# Reading a minibinder interface on a DUF1330 domain, mutation by mutation

The surface to cover here is a sheet-rich face of a DUF1330 domain-containing protein from Polyangia. Its middle is greasy, built from valine, leucine, isoleucine and phenylalanine side chains. Strands with backbone free to pair run along it, and charged loops sit at the rim. The binder is an 84-residue minibinder that lays two strands and a helix on this face.

Structures and binding effects alike were computed with a structure prediction model that scores interfaces; nothing was measured.

Target sequence: MGAEGRQHVLLVGLQVTDEASYARYRAGMMPILLSHGGAFGHDFVVARVLKGDERINRVFTLLFPDRAARERFFADPQYRAVRAELFEPAVAATFILGELEATAG

Starting binder sequence: SIRIYLYQYPITRKVILAIIKALEKKYGPENLTITAKFDDSKDPKKPKAILDIKFKAKGITLREVIDILINVLFGKNFDIEEEN

Here is the predicted structure of the unmutated complex.
């Protein structure tokens, strides 16, 4: 069982093109993420891509209690408003690199 | 059990096999069972691989497995700077 009650993880890569808008997105979305039990795990700036799309300059994990919590977060109207205003102008490409989930056992 | 979905981009079959090897090295191949299904269709909506991992020992966390996955990916795909 996942130790901290977080059993669903997204691994995401981004091409951020407006760092100021992206920073404001992070600040605006964080309380909403936390309200759904979510958190960032690993959070990296990519110095260079060794293999793959050179456009990726951020890689991070988002942790959620379960898939339902992830779905609620992304559907939250407050999150969607912050995303539309700050994320969409700041991010040229989004890549879901992987998903991880724990099951009982 | 832990299930891992790895998507078509930018992850290669060689990197996926390296992830499996790293898990076996960390935990011992006799202490886990990994079932892997591969899809080479290059459809961006489909996982390139699905890994199902069953551990004999208890107490192995999703975070520990994520750390291993991240270490392989950063050694194979990305050169990174810490955000601190």
């Amino acid at each position: 069982m996942g130790a901290e009650g977080r059993q669903h993880v997204l691994l995401v890569g981004l091409q951020v093109t407006d760092e100021a808008s992206y920073a404001r997105y992070r600040a605006g979305m964080m309380p909403i993420l936390l309200s759904h039990g979510g958190a960032f795990g690993h959070d990296f700036v990519v110095a260079r891509v060794l293999k793959g799309d050179e456009r990726i300059n951020r890689v991070f994990t988002l942790l959620f209690p379960d898939r339902a919590a992830r779905e609620r977060f992304f559907a939250d109207p407050q999150y969607r408003a912050v995303r539309a205003e700050l994320f969409e102008p700041a991010v040229a490409a989004t890549f879901i690199l992987g998903e991880l989930e724990a099951t009982a056992g | 059990s832990i299930r891992i979905y790895l998507y078509q981009y930018p992850i290669t079959r060689k990197v996926i096999l390296a992830i499996i090897k790293a898990l076996e090295k960390k935990y011992g191949p006799e202490n886990l069972t990994i079932t892997a299904k591969f899809d080479d269709s290059k459809d961006p909506k489909k996982p390139k691989a699905i890994l199902d991992i069953k551990f004999k020992a208890k107490g192995i966390t999703l975070r520990e497995v994520i750390d291993i996955l991240i270490n392989v990916l950063f050694g194979k795909n990305f050169d990174i700077e810490e955000e601190n």

In the starting model, the binder's first strand pairs its backbone with target Glu99, Glu101 and Thr103. Its last strand pairs with Val45, Ala47 and Arg48. Between them, the second helix sets Leu62, Ile66, Leu69 and Ile70 against the greasy middle, while Phe78 fills a pocket formed by Val46, Val49 and Ile56. Each mutant below was built on the incumbent, meaning the best design so far.

## 1. R3Y + Y5M

This double mutant, on the first strand, was predicted to bind about as well as the incumbent, which stayed in place. Tyr3 kept Arg3's backbone pairing with target Glu101. Met5 kept the pairing with Glu99 and still packed there, but lost Tyr5's hydrogen bond to Glu101, since methionine has no hydroxyl. Backbone bonds also shifted elsewhere, from Asp79 to Leu73, so the even result has no single clear source.

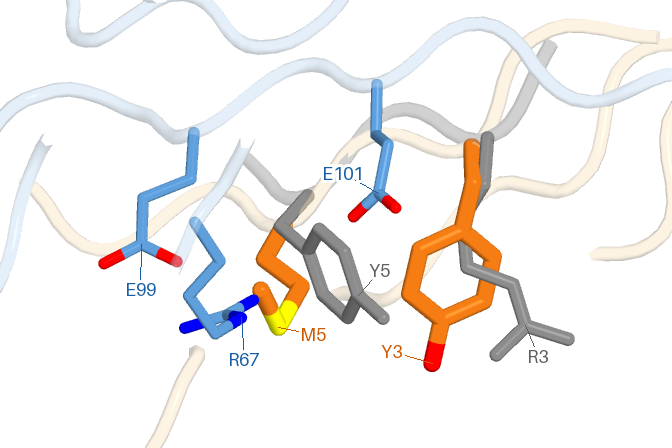
Close-up of R3Y and Y5M near target Arg67, Glu99 and Glu101, with the old side chains gray, the new ones orange and the target's residues blue. Here and below, any dashes link polar atoms that lie close in one sampled model; a bond that most other predictions lack is treated as absent in the text.

## 2. Y9D + I66V

Together, these mutations were predicted to strengthen binding, and the double mutant became the incumbent. Tyr9, in the loop after the first strand, had touched target Asp53 and Phe95; Asp9 made no steady contact. On the helix, Val66 still packed on Val9 and Leu100 but gave up His42. Ser1 gained a hydrogen bond to Thr103. The contacts at the mutated positions shrank, so they don't explain the gain, and the two mutations were not separated.

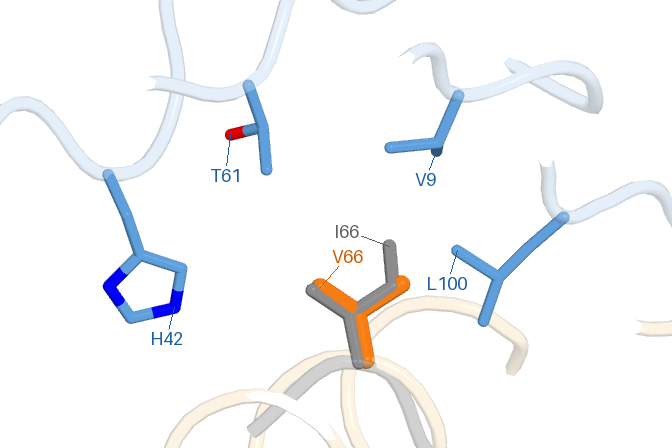
Close-up of I66V beside target Val9, His42, Thr61 and Leu100.

## 3. L62F + E83D

The calculation disfavored this pair, and the incumbent stayed. Leu62, on the helix, packed on target Gln7, Val9, Leu100 and Glu101; Phe62 reached those and also Arg6 and Ala102. At the end of the last strand, Glu83 had rested on Phe44, whereas Asp83 only grazed Asp43. The shorter acid's lost packing may have contributed, but the larger ring at 62 can't be ruled out as the cause.

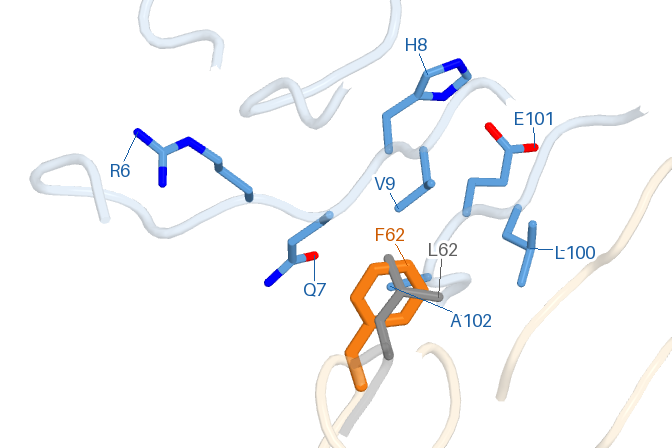
Close-up of L62F among target Arg6, Gln7, His8, Val9, Leu100, Glu101 and Ala102.

## 4. K54M + L62I

Predicted affinity was essentially unchanged, so the incumbent held. Residue 54 sits on the third strand at the rim, where lysine and methionine alike made only slight contact with target Gly105. Ile62 packed on the same residues as Leu62: Gln7, Val9, Leu100 and Glu101. The likely reason for the flat result is that one greasy side chain replaced another of equal size at 62, while 54 had little to lose.

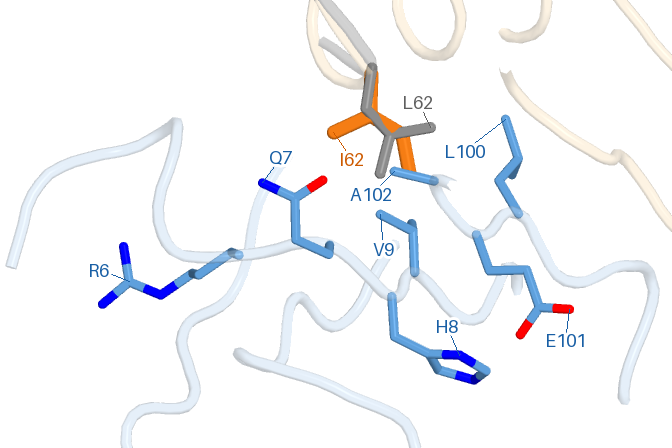
Close-up of L62I among target Arg6, Gln7, His8, Val9, Leu100, Glu101 and Ala102.

## 5. K76D

This charge reversal near the end of the helix left predicted binding about level, and the incumbent was kept. Lys76 had only skimmed target Leu50 and Lys51, and Asp76 made no steady contact. The whole pose shifted, however: Tyr7 lost its pairing with Leu97, while Arg63 gained a hydrogen bond to His42. With so much moving at once, the result says little about charge at 76 itself.

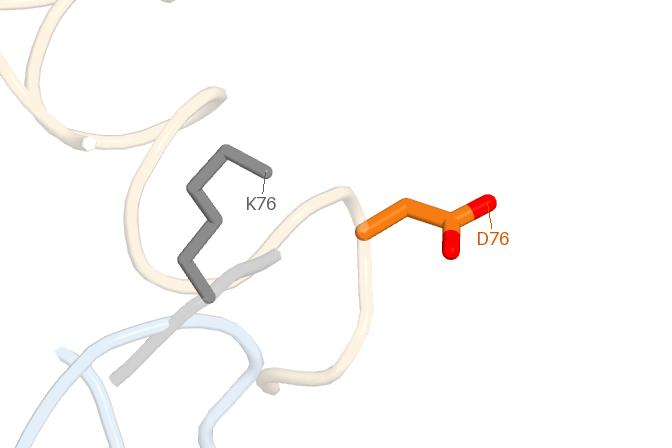
Close-up of K76D, with the old binder laid onto the new pose and no target residue close enough to be drawn.

## 6. L69K + E81L

Binding was predicted to weaken by a large margin, and the incumbent stayed. Leu69 had packed on target Leu100 from the helix. Glu81, on the last strand, had paired its backbone with Val45 and packed on Val45 and Ala47. In the mutant, neither new residue could be placed with confidence, so there are no new contacts to read. A lysine pointed at a leucine is a plausible problem, but the pair was never split.

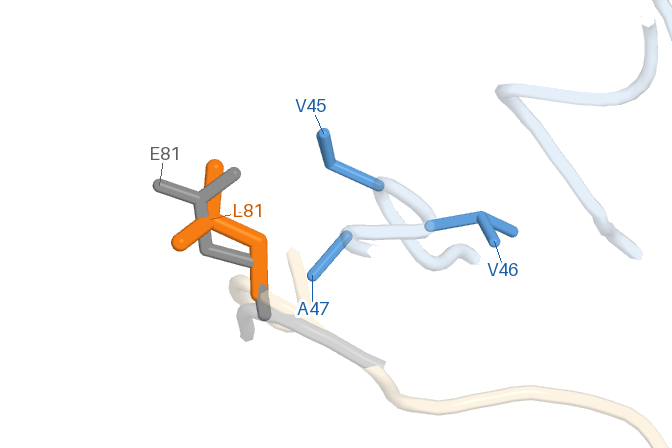
Close-up of E81L beside target Val45, Val46 and Ala47.

## 7. L6K

This single mutation on the first strand was expected to reduce affinity, and it was not carried forward. Leu6 lightly touched target Leu97 and Gly98; Lys6 kept only a faint contact with Leu97. Next door, Tyr7 lost its backbone pairing with Leu97 and its packing on Ile96 and Leu97. That neighboring loss is probably part of the cost.

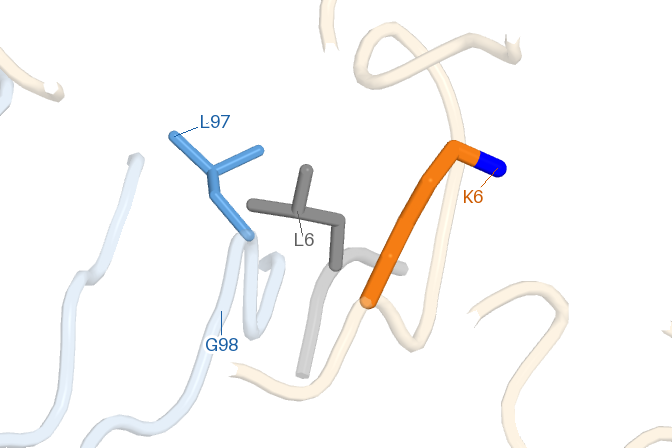
Close-up of L6K beside target Leu97 and Gly98.

## 8. L6I

Isoleucine at the same position was also predicted to weaken binding, leaving the incumbent unchanged. Ile6 made the same light contacts with target Leu97 and Gly98 as Leu6 had, and no other contact changed. The contacts therefore don't explain the drop. It does show that charge is not the only thing the model penalizes at this position.

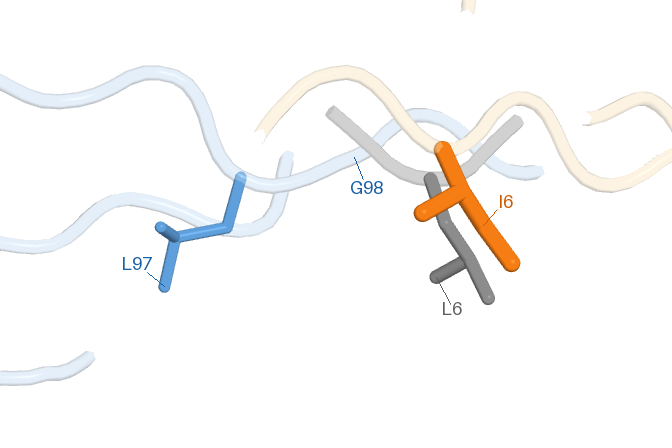
Close-up of L6I beside target Leu97 and Gly98.

## 9. I4V + K76Y

The calculation disfavored this mutant, and the incumbent remained. Val4, on the first strand, still packed on target Leu100, as Ile4 had. Tyr76 brushed Lys51 but no longer Leu50. Away from the mutations, Tyr7 lost packing on Leu97 and Glu99, while Ile70 gained Leu11 and Asn77 gained Lys51. Weaker hold by Tyr7 may matter, though neither mutation can be blamed separately.

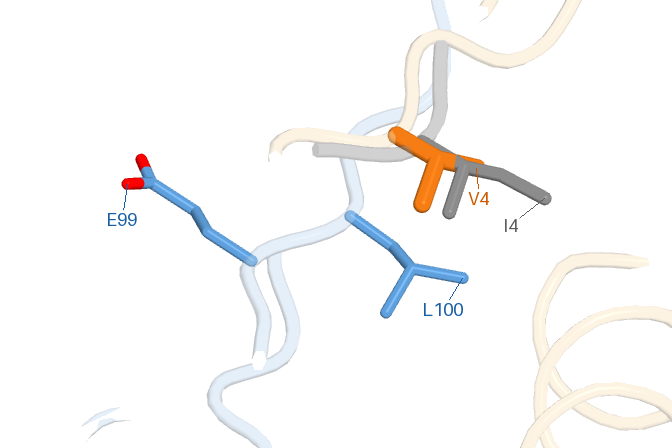
Close-up of I4V beside target Glu99 and Leu100.

## 10. F74L

Predicted affinity increased with this single mutation on the helix, and F74L joined Y9D + I66V in a new incumbent. Phe74 had packed on target Phe44 and Val59; Leu74 kept Phe44 and let go of Val59. A smaller greasy side chain may simply fit better here, but that is a guess, since the contact list itself only got shorter.

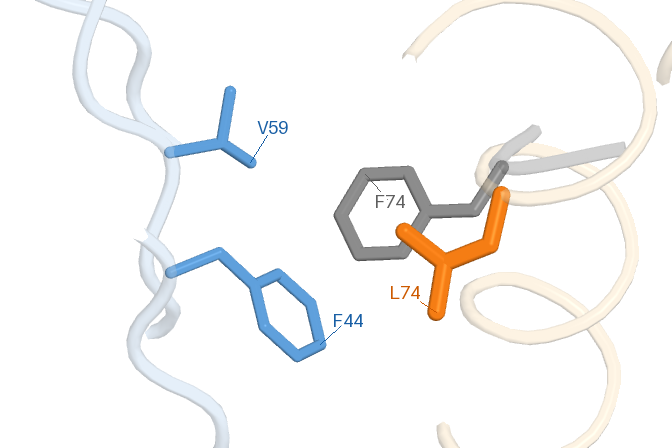
Close-up of F74L beside target Phe44 and Val59.

## 11. L6V + T61S

This pair came out roughly even with the incumbent, which was kept; no real change in binding was predicted. Val6 repeated Leu6's light touch on target Leu97 and Gly98. In the loop before the helix, binder Thr61 had grazed target Glu4, and Ser61 made no steady contact. Gln8 gained packing on Phe95 and Ile96 plus a hydrogen bond to the backbone of Ile96, while Phe78 lost Leu97. Those changes may have offset each other.

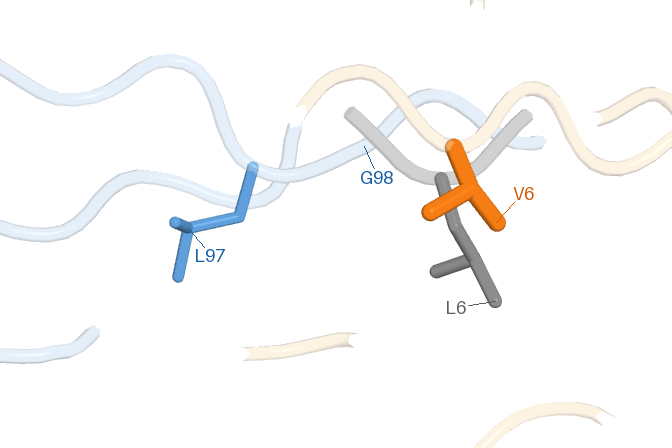
Close-up of L6V beside target Leu97 and Gly98.

## 12. S1E + E83Y

Mutating both ends of the binder together was predicted to weaken binding, so the incumbent stayed. Glu1 kept the backbone bonds to target Thr103 and packed on Gly105, but the side-chain hydrogen bond from Ser1 to Thr103 was gone. Tyr83 still packed on Phe44 and added a hydrogen bond to His42. The lost serine contact may be part of the cost; the contacts at 83 offer no obvious reason.

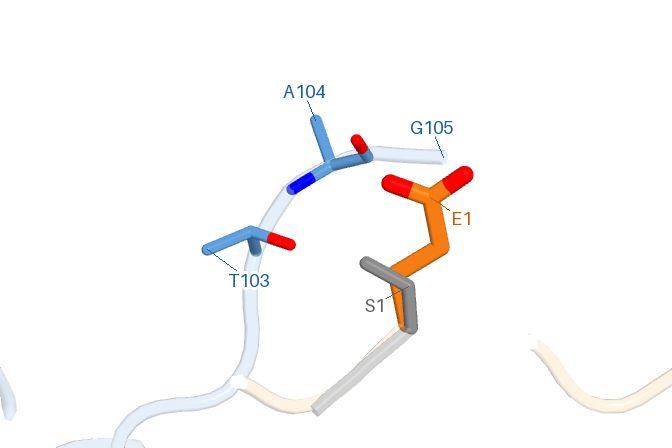
Close-up of S1E beside target Thr103, Ala104 and Gly105.

## 13. F78E

This mutation at the start of the last strand was expected to reduce affinity, and the incumbent was retained. Phe78 had packed on target Val46, Val49, Ile56, Val59 and Leu97; Glu78 had no steady contact with any of them. Tyr7 also lost its pairing with Leu97. The likely reason is simple: a charged side chain is a poor replacement for an aromatic ring in a greasy pocket.

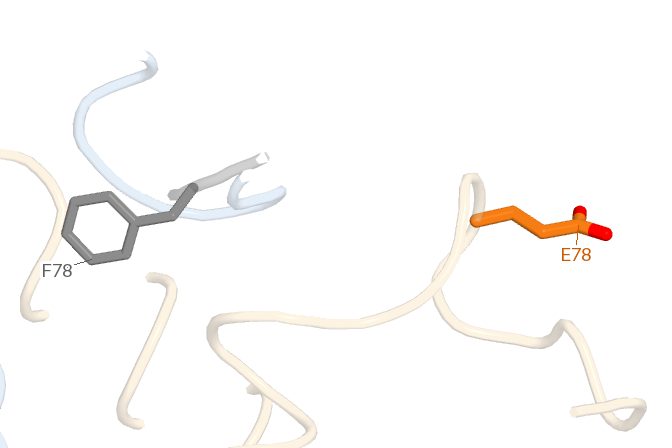
Close-up of F78E, with the old binder laid onto the new pose and no target residue close enough to be drawn.

## 14. I4Y + I80D

The calculation strongly disfavored this mutant, which was dropped. Tyr4 gained a hydrogen bond to the backbone of target Leu97 and packed on Gly98 and Leu100. On the last strand, Ile80 had packed on Phe44, and Asp80 made no steady contact. The pose moved, and Tyr7 lost its pairing with Leu97. Putting an acid where isoleucine met phenylalanine probably hurt, though I4Y may share the blame.

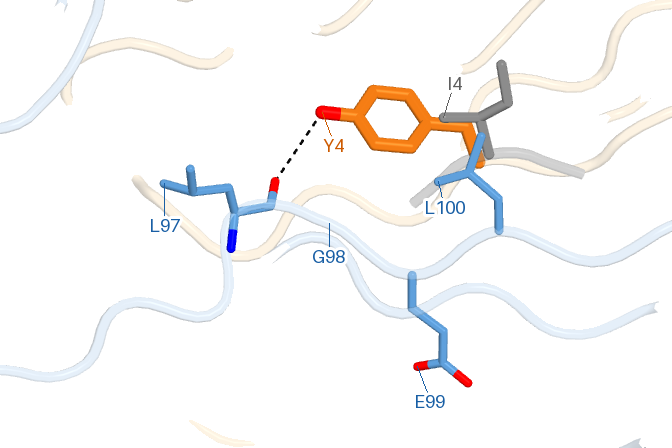
Close-up of I4Y beside target Leu97, Gly98, Glu99 and Leu100.

## 15. I70E

Swapping this helix isoleucine for glutamate was predicted to weaken binding greatly, and the incumbent stayed. Ile70 had packed on target His42 and Phe44. Glu70 instead formed hydrogen bonds to His42 and the target's Thr61, packing on both, but lost Phe44. The new polar contacts apparently did not repay the cost of placing a charge in a greasy spot.

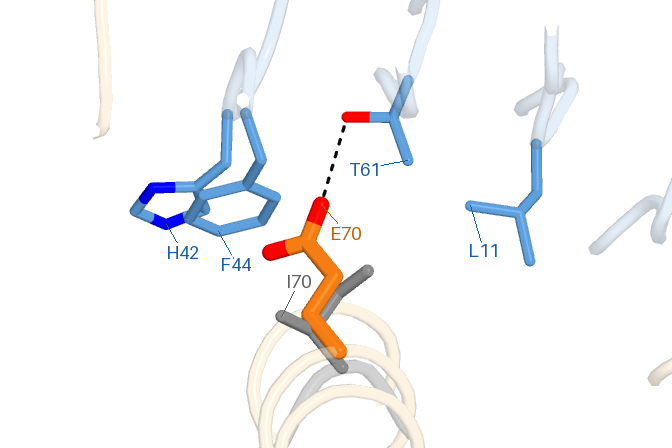
Close-up of I70E beside target Leu11, His42, Phe44 and Thr61.

## 16. T61H

This loop mutation made next to no difference to predicted affinity, and the incumbent was kept. Binder Thr61 had barely reached target Glu4, and His61 made no steady contact at all. The position appears to sit too far out on the rim for its side chain to count for much.

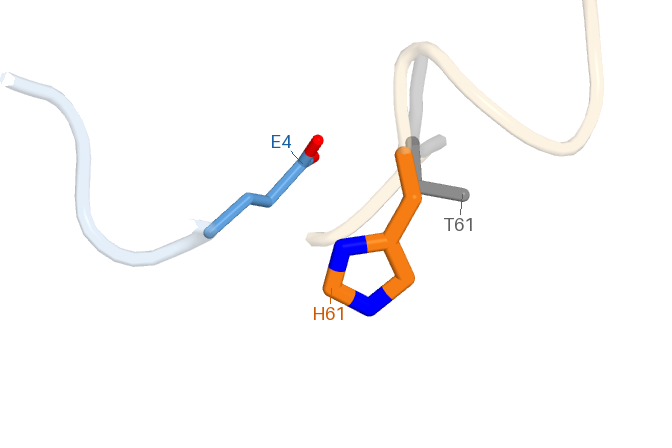
Close-up of T61H near target Glu4.

## 17. P10G + E82Q

Together, these mutations were predicted to enhance affinity, and the incumbent now carried them as well. Gly10 grazed target Lys51 and Gly52 just as Pro10 had. Gln82, on the last strand, kept its backbone pairing with Val45 and its packing there. The one listed change was that binder Lys14 no longer sat close to target Lys51. Relief of that like-charge repulsion may have helped, but the two mutations were not tested apart.

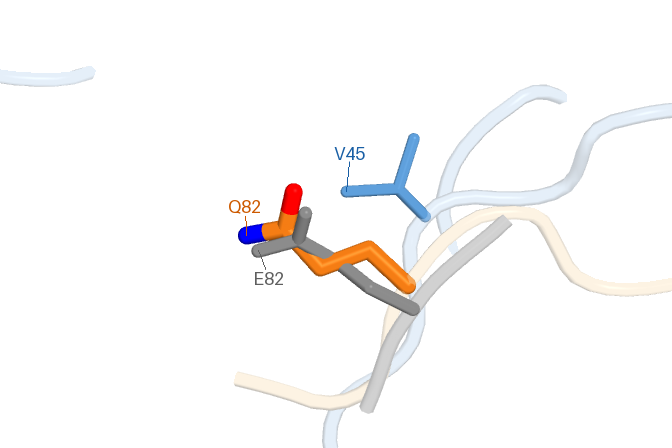
Close-up of E82Q beside target Val45.

## 18. I2Y + N77D

Predicted affinity decreased sharply, and the incumbent stayed. Ile2 had lightly touched target Glu101, Ala102 and Thr103; Tyr2 packed on Ala102. At the end of the helix, Asn77 had paired its backbone with Leu50 and Lys51, and its side chain had bonded to the backbone of Lys51. Asp77 lost all of that and only skimmed Leu50. Losing this anchor is the likeliest cause, although I2Y came along with it.

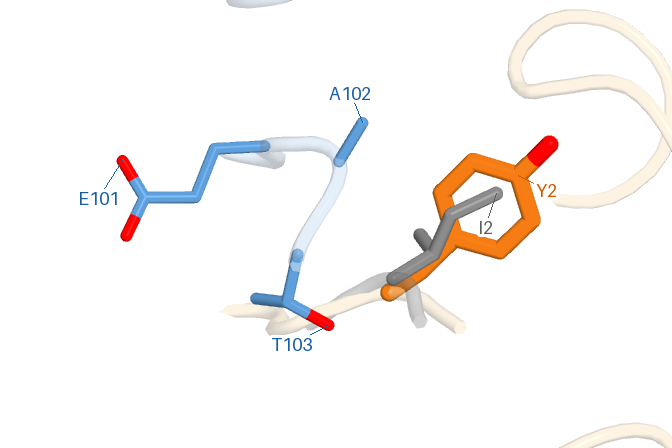
Close-up of I2Y beside target Glu101, Ala102 and Thr103.

## 19. F78M

Methionine in the pocket was predicted to weaken binding by a wide margin, so the incumbent was kept. Met78 still packed on target Val46, Ile56 and Val59 but lost Val49 and Leu97, and Asn77 lost its side-chain bond to the backbone of Lys51. Being greasy was evidently not enough; the aromatic ring probably fills the pocket better.

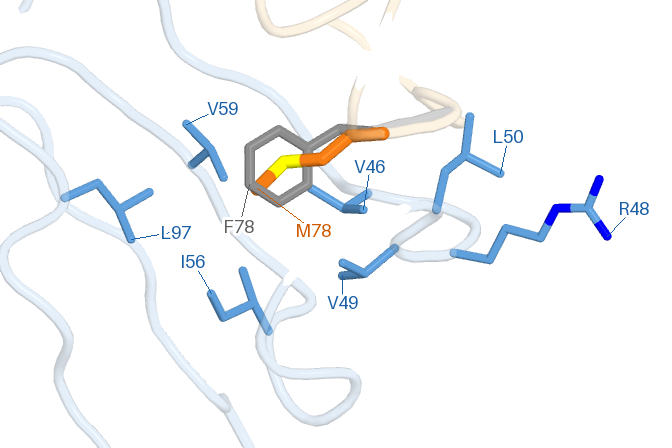
Close-up of F78M among target Val46, Arg48, Val49, Leu50, Ile56, Val59 and Leu97.

## The overall best

The best design is the mutant from heading 17, carrying Y9D + I66V + F74L + P10G + E82Q. It is predicted to bind far more strongly than the starting design.

Final binder sequence: SIRIYLYQDGITRKVILAIIKALEKKYGPENLTITAKFDDSKDPKKPKAILDIKFKAKGITLREVVDILINVLLGKNFDIEQEN

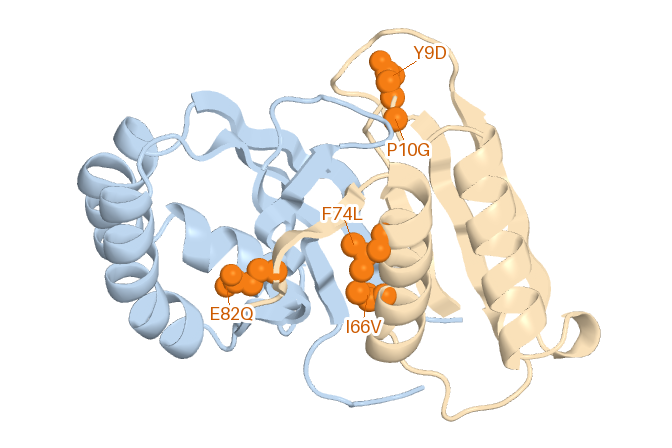
The whole final complex, with the target pale blue, the binder pale orange and the side chains that differ from the start shown as orange spheres.

## What this target wants from a binder

The predictions favor an aromatic ring at 78, set among target Val46, Val49, Ile56, Val59 and Leu97. Both glutamate and methionine were disfavored there, each tested alone. They also favor a greasy, uncharged residue at 70, against His42 and Phe44. At 74, leucine was preferred to phenylalanine.

Leu62 and Val66 cover Val9 and Leu100. Isoleucine at 62 looked tolerable, while phenylalanine came out worse only alongside E83D. Acid at 80 and lysine at 69 are best avoided, with some doubt, because each was tested with a partner.

Backbone pairing holds both edges: Ser1, Arg3, Tyr5 and Tyr7 along target Leu97 to Thr103, and Asp79, Glu81 and Gln82 along Val45 to Arg48. Asn77 ties the helix end to Leu50 and Lys51, and is worth keeping even though its one replacement was tested in a pair. Leu6 is also the safer choice: lysine and isoleucine both lowered predicted affinity, and valine, tested with T61S, gained nothing.

At the rim, binder position 61 tolerated change, so it is a better place for adjusting other properties than for seeking affinity. Near target Lys51, keeping extra positive charge away is sensible, though here that rests on inference.